Researcher: The target is the miniconductance mechanosensitive channel YbdG, or a domain of it: MQEAGGRRIERALYIDMTSIKFCDDEMLARYSKFRLIEDYLAKKTKEIDAYNKQLAIDSSRVDGRHLTNIGTFRAYVDAYLAHNPKVHKSMTRMVRQLSPTEHGLPLEIYVFTNTTEWAEYEGIQADIFDHIIAVAAEFDLRIFQNPTGHDLSEVRKTFTN

The starting design is an 81-residue minibinder: QIELDYEYENDTLRIYLDEDREELFELFDDGEAGMRYKTKDGDYEAFFFYDSAEKEVKVLLKDEDGNSEFVDFEEFLKRIQ

Backbone model:
Amino acid sequence: MQEAGGRRIERALYIDMTSIKFCDDEMLARYSKFRLIEDYLAKKTKEIDAYNKQLAIDSSRVDGRHLTNIGTFRAYVDAYLAHNPKVHKSMTRMVRQLSPTEHGLPLEIYVFTNTTEWAEYEGIQADIFDHIIAVAAEFDLRIFQNPTGHDLSEVRKTFTN
Amino acid sequence: QIELDYEYENDTLRIYLDEDREELFELFDDGEAGMRYKTKDGDYEAFFFYDSAEKEVKVLLKDEDGNSEFVDFEEFLKRIQ
Repeated sequence: MQEAGGRRIERALYIDMTSIKFCDDEMLARYSKFRLIEDYLAKKTKEIDAYNKQLAIDSSRVDGRHLTNIGTFRAYVDAYLAHNPKVHKSMTRMVRQLSPTEHGLPLEIYVFTNTTEWAEYEGIQADIFDHIIAVAAEFDLRIFQNPTGHDLSEVRKTFTN
Repeated sequence: QIELDYEYENDTLRIYLDEDREELFELFDDGEAGMRYKTKDGDYEAFFFYDSAEKEVKVLLKDEDGNSEFVDFEEFLKRIQ
């Protein structure tokens, strides 16, 4: 099928790695209010609790498994894109962590909009990234804003050749 | 002394307790990425990331004072000795 009415978004959000941390009870209480990750948190918490209880963690040097804010945020972003009506349902959809850089940890969004109209595409992309950036703060993550300028972002992509 | 062993296979990093080769935990692609450990000089947290381009594991180390440093896994192993 020739482009079933979609246009590609391929853009990274750069996370300040110093904001990555393990989830405590207060964080999980806040994160659990996001309906999109309700099933994820319920399942993952059970798995971690069961593993940690069976692990002989009498060792004071290394403890068991823990959720992180970055991993939980990635799960949210994946679910958000999967349920976004402006994102094409049958074309490629990926959320992936790329190699760390001097500008932060890239979380790449690779999706197709459900329109080929440029103005609509730009609006959909802006709405997606505005939402994801705002939610990152809810997951106690800081976004490295220095490379987020439109011109800087475009120069970064083209200059890497 | 902490003597960790690891393997990376199929997008999964496994870390083993050295004495019994018991799996300490798997680092999954789904949100778990680190461990806490203690040394004589303080408590540390390590967060693991896979660099698919270089096919190697990178580690973010955080100390008790909140200082962070990004190192490769080989350097991490030296630090926990």

What is the site like?

Modeller: The binder's strands and loops meet a target surface that includes hydrophobic M17, I20, F22 and L105, a stretch from R61 to H66, and helical K44, Y51 and R74. All structures and binding outcomes here are computed, not measured.

Researcher: In the first trial, what does E32D+G34A+R36P do to binding?

Modeller: Predicted binding falls sharply. Binder E32 had a salt bridge to target R65, while binder R36 lay against target F22 and bonded to D63 and H66. The variant has no reliable placement. Proline, lacking a backbone NH, may disrupt the strand.

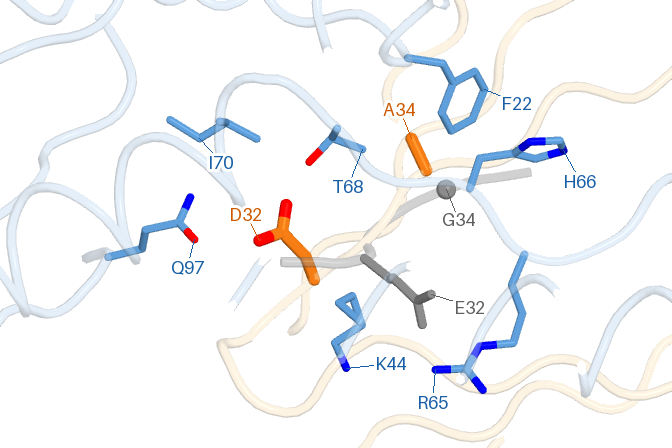
E32D+G34A laid onto the earlier pose near target F22, K44 and R65, with old side chains gray, new ones orange and target residues blue. Each close-up shows one of several predicted models, with close polar atoms joined by dashes; the text counts only contacts that most of the models share.

Researcher: Which way does binding move with F28Y+G31M+R36P?

Modeller: Far downward, in the prediction. Binder F28 rested on target R65, and G31 grazed target T68. No pose is dependable, so the recurring proline is a suspect, though methionine could also crowd the glycine's space.

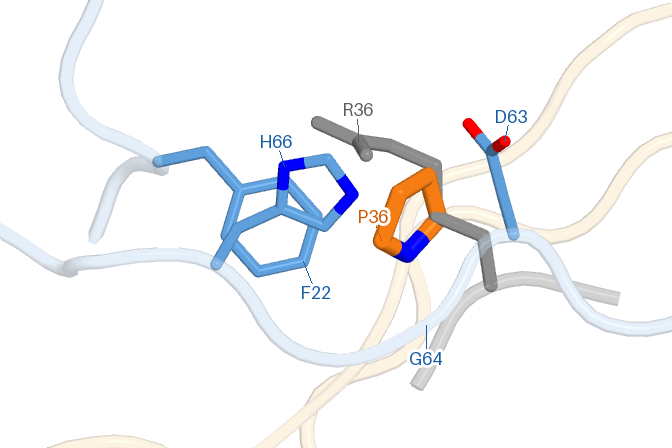
R36P with target F22, D63 and H66.

Researcher: Does D30R+R36F+F49V make the binder less sticky?

Modeller: Yes, much less by computation, and its pose is uncertain. Arginine puts like charge where binder D30 paired with target K44. Phenylalanine cannot repeat R36's polar bonds, and valine shrinks the strand residue covering target I20 and L105. Any could contribute.

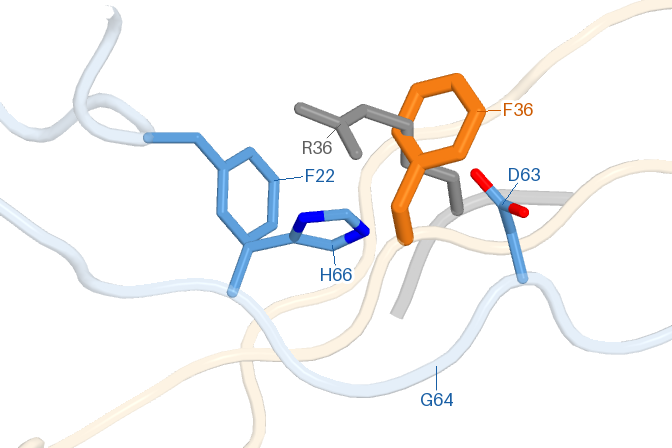
R36F with target F22, D63 and H66.

Researcher: Is F25Y+F47K+S68Q expected to enhance or reduce affinity?

Modeller: To reduce it greatly, with no clear docking. Binder F25 contacted target Y51 and R65, while S68 hardly reached the target. Binder F47 covered target I20, K21, F22 and T68, so a charge in that largely nonpolar patch is a plausible cause.

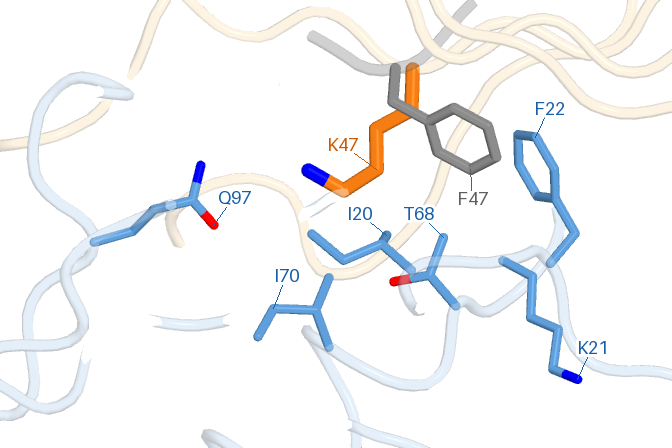
F47K with target I20, K21, F22 and T68.

Researcher: How does R21G+F25L+E32D compare with the working design?

Modeller: It probably matches it, so the starting sequence stays. Binder position 21 makes no lasting contact either way, and L25 still touches target Y51. In the binder's loop, the shorter D32 keeps the salt bridge to target R65 and adds one to K44, so either acid seems acceptable.

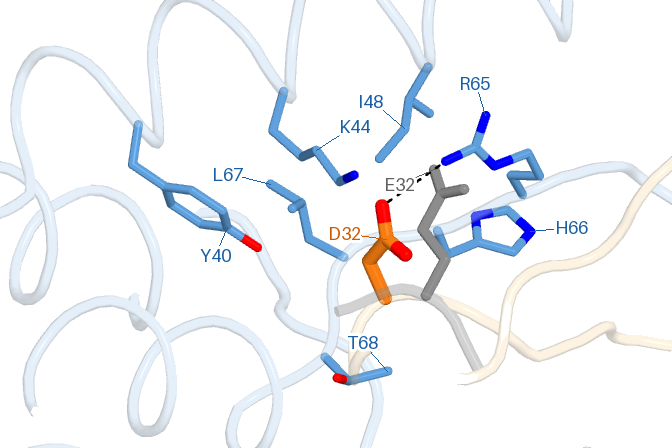
E32D with target K44, I48 and R65.

Researcher: Where does L24T+R36L+F49Q shift affinity?

Modeller: Predicted affinity drops steeply, and no pose is trustworthy. Binder L24 bonded to target Y51 through its backbone, which threonine could also do. Losing R36's polar side chain or F49's hydrophobic ring seems the likelier cost.

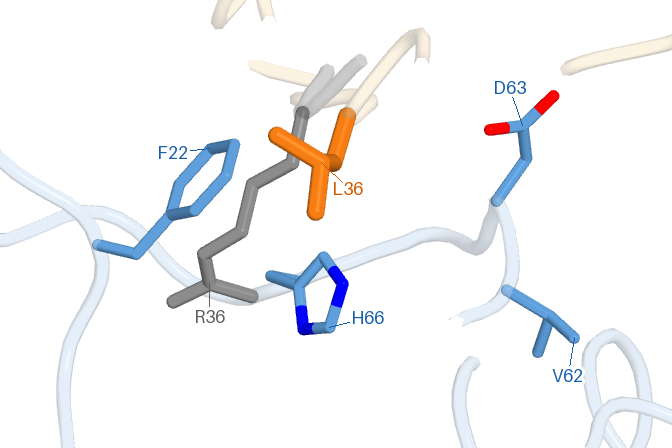
R36L with target F22, D63 and H66.

Researcher: What is the consequence of Q1L+I2Y+F49Y?

Modeller: Reduced binding is predicted, without a reliable pose. At the binder's N-terminus, Q1 had no steady partner and I2 touched target R61. Tyrosine at 49 adds a hydroxyl, which may suit target I20 and L105 poorly.

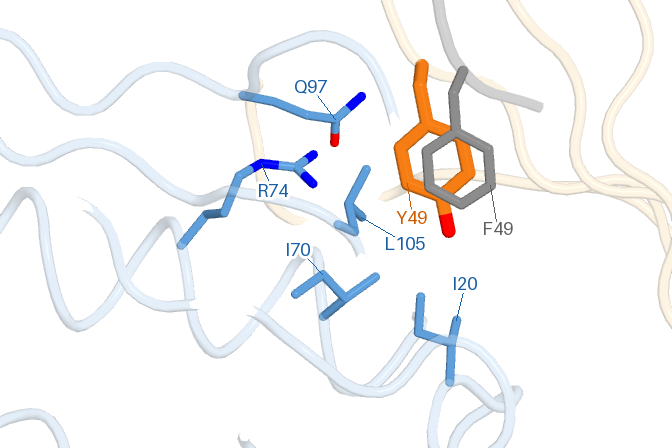
F49Y with target I20, I70 and L105.

Researcher: Which direction does binding take with L24F+S68T+F70M?

Modeller: It stays about flat in the model, so none is kept. Binder F24 only brushes target Y51, and T68, like the serine, just reaches target T18. Binder M70 keeps target M17 but loses P100, suggesting some latitude at this strand position.

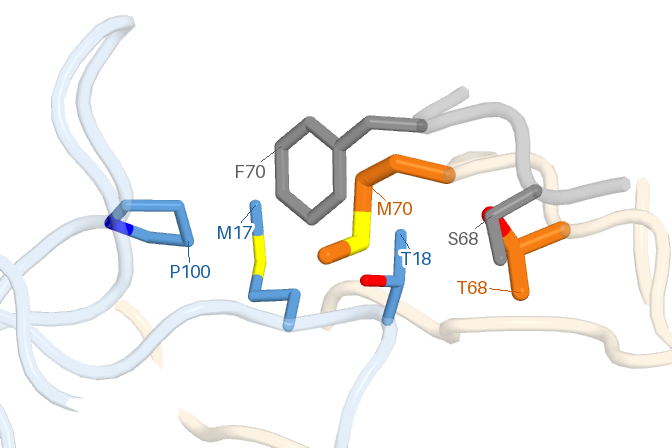
F70M+S68T with target M17, T18 and P100.

Researcher: Is the binder less sticky with D51A+L60D+K62E?

Modeller: Yes, far less in the prediction, with no settled pose. Alanine removes binder D51's hydrogen bond to target S99, and D60 puts charge near target M17. Binder K62 donated hydrogen bonds to the target backbone at T18 and I20, which glutamate cannot do.

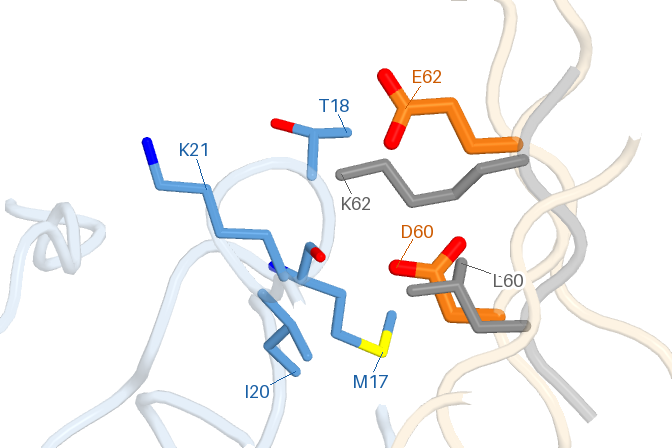
K62E+L60D laid onto the earlier pose near target M17, T18 and I20.

Researcher: Should D29Q+E45Q+K62L enhance affinity or reduce it?

Modeller: It is expected to reduce it, and the placement is doubtful. Binder D29 met target R74 through its backbone and E45 leaned on target F22, both roles glutamine might fill. Leucine at 62 again removes the donor, which may matter more.

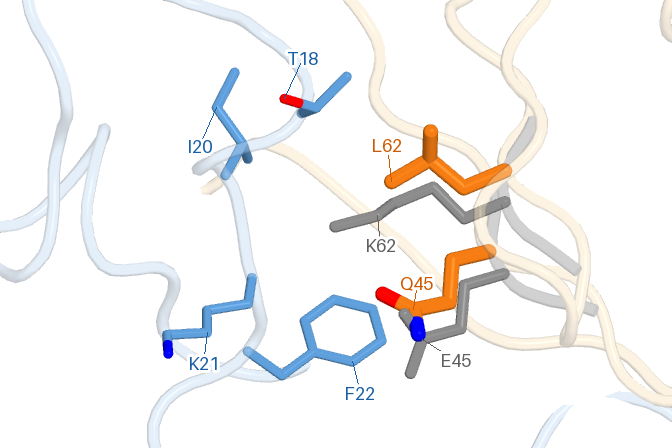
K62L+E45Q with target T18, I20 and F22.

Researcher: How does Q1K+L24F+F49Y measure up?

Modeller: It probably underperforms the working design, and has no firm pose. Binder Q1 lacked a steady contact, and L24F was tolerated earlier. That points toward the hydroxyl of F49Y beside target I20 and L105, without isolating it.

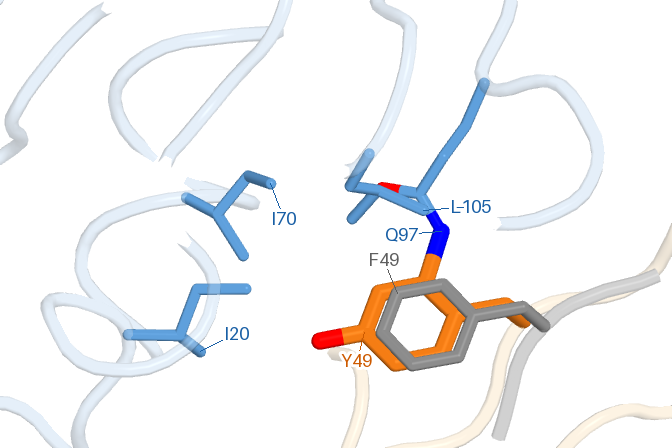
F49Y with target I20, Q97 and L105.

Researcher: How does affinity shift with F25M+F28P+R36P?

Modeller: It likely plunges, with no credible predicted pose. Both binder rings that lay against target R65 go, as does R36's side chain, and prolines in neighbouring strands may distort the sheet.

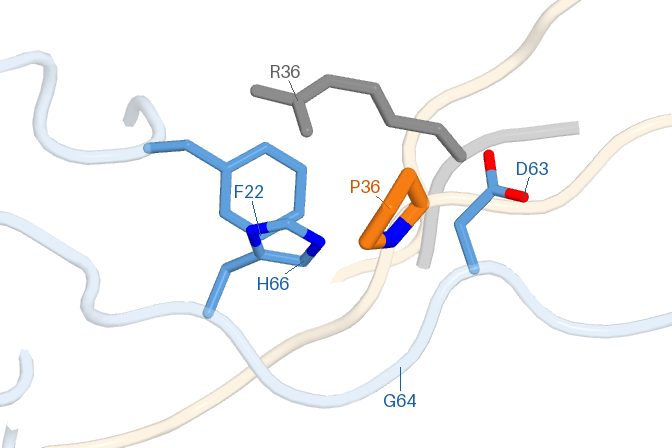
R36P with target F22, D63 and H66.

Researcher: What does D29Y+D30E+K58Y mean for binding?

Modeller: Enhanced binding is predicted, and this becomes the working design. Binder Y29 keeps the backbone bond to target R74 and now also rests against it. Binder E30 trades the salt bridge with target K44 for a backbone bond to Y40. On a binder strand, K58 had no steady partner, whereas Y58 hydrogen-bonds to target S99 and covers P100. The added aromatic surface may help, but the credit is shared.

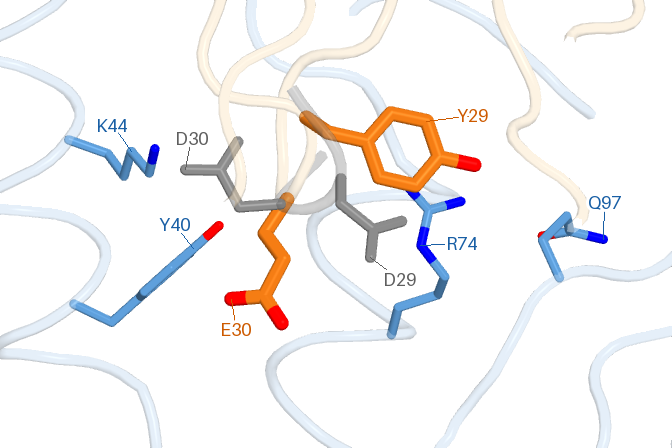
D30E+D29Y with target Y40, K44 and R74.

Researcher: Which way does F28Y+F49Q+L60I move binding?

Modeller: Downward, as modelled. Binder Q49 gains a hydrogen bond to target Q97 but loses the ring's contacts with I20 and I70. Binder I60 also lets go of target I20, and Y28 keeps target R65 but not K44 or E47. The polar bond apparently cannot repay the lost packing.

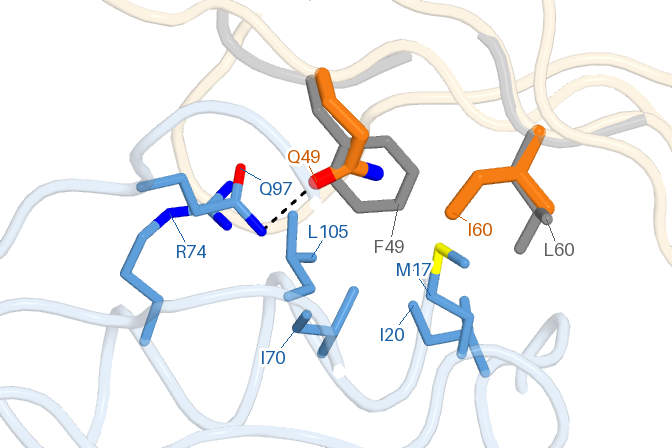
F49Q+L60I with target M17, I20, I70 and Q97.

Researcher: Does F25Q+M35I+R36L leave the binder less sticky?

Modeller: Yes, it is predicted to. Binder Q25 swaps broad packing around target Y51 for a hydrogen bond, although I35 extends from target V62 to G64 and R65. Binder L36 retains backbone pairing with target D63 but loses the salt bridge, the bond to H66 and contact with F22, which may contribute.

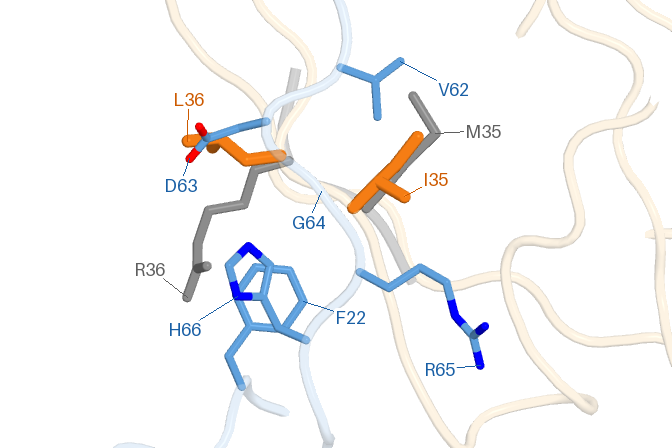
R36L+M35I with target F22, V62, D63 and H66.

Researcher: Is Y29K+Y50W+F70L expected to raise or lower affinity?

Modeller: Neither is expected, and the working design stands. Binder K29 scarcely reaches target R74, position 50 remains marginal beside target Q97, and L70 keeps target P100 while losing M17 and L105. New backbone bonds to target T68 and H66 may compensate, or the lost contacts may matter little.

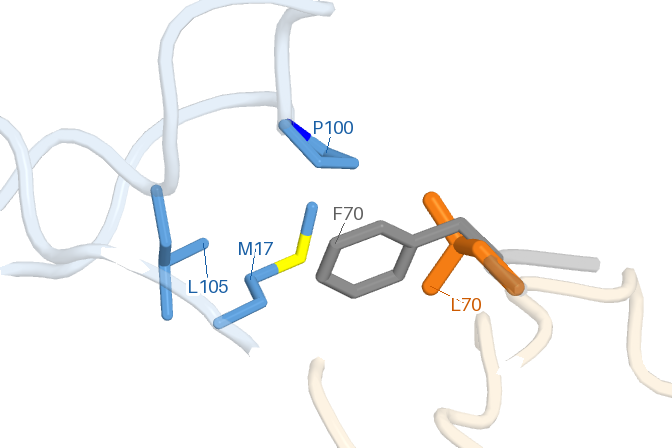
F70L with target M17, P100 and L105.

Researcher: How does Y29P+R36S+S52E compare?

Modeller: It probably equals the working design, and is not adopted. Binder P29 nearly leaves target R74, and E52 has no lasting contact. Binder S36 loses the salt bridge, yet touches target F22, hydrogen-bonds to D63 and H66, and pairs its backbone with D63 and G64. Hydrogen bonding there seems to count more than charge.

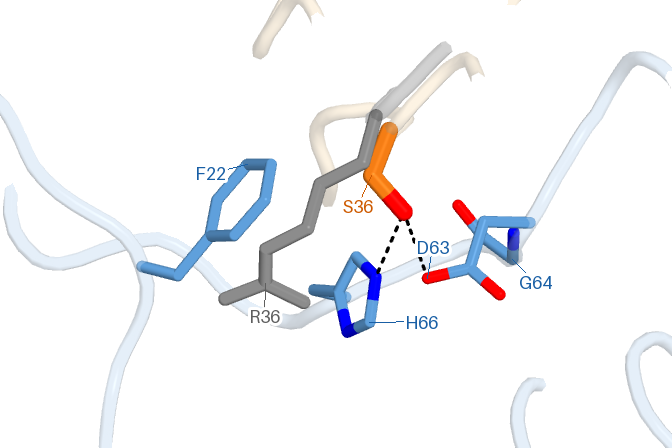
R36S with target F22, D63, G64 and H66.

Researcher: In which direction does M35Y+R36S+K62R shift affinity?

Modeller: Strongly upward, in the prediction, and all three are kept. Binder M35 touched only target V62, while Y35 spans Y51, V62 and R65. Binder S36 again pairs with the target backbone at D63 and G64. Binder R62, with more donors than lysine, bonds to the target backbone at M17 as well as I20. Serine brought no gain in its earlier combination, so the other two may matter more, though none is isolated.

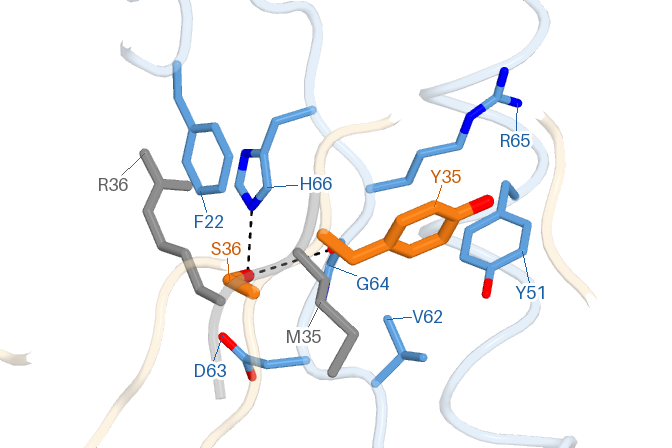
R36S+M35Y with target Y51, V62, D63, G64 and R65.

Researcher: Which design is best overall?

Modeller: The one carrying D29Y+D30E+M35Y+R36S+K58Y+K62R, predicted to bind far better than the start, with a confidently modelled interface: QIELDYEYENDTLRIYLDEDREELFELFYEGEAGYSYKTKDGDYEAFFFYDSAEKEVYVLLRDEDGNSEFVDFEEFLKRIQ

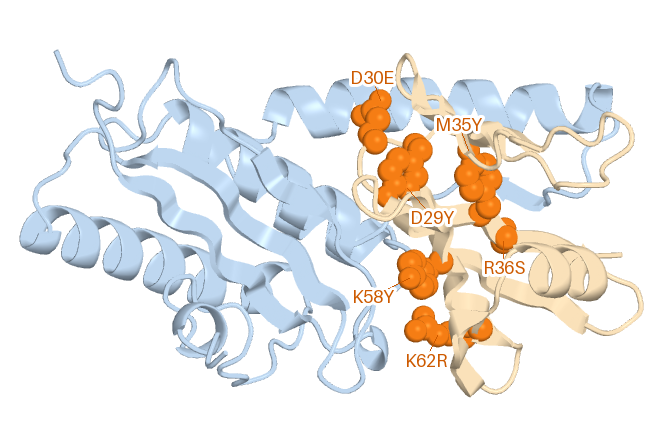
The final complex, with the target pale blue, the binder pale orange and side chains that differ from the start as orange spheres.

Researcher: What does this target want from a binder?

Modeller: The predictions favor a strand at binder positions 34 to 36 that pairs with the target backbone at D63, G64 and H66. Beside it they favor tyrosine at 35 against target Y51, V62 and R65, and a hydrogen-bonding side chain at 36, such as serine or arginine.

They also favor binder F47, F49 and L60 over the hydrophobic patch of target M17, I20, F22, I70 and L105. Around it belong a basic donor at binder 62 for the target backbone, and binder D51 and Y58 at target S99. Acids at binder 30 and 32 suit the area near target K44, while 29 and 70 tolerate some variety.

Since substitutions always came in groups, the cautions are inferences: avoid proline or hydrophobic side chains at binder 36, charge at 47 or 60, smaller or more polar residues at 49, and losing the donor at 62.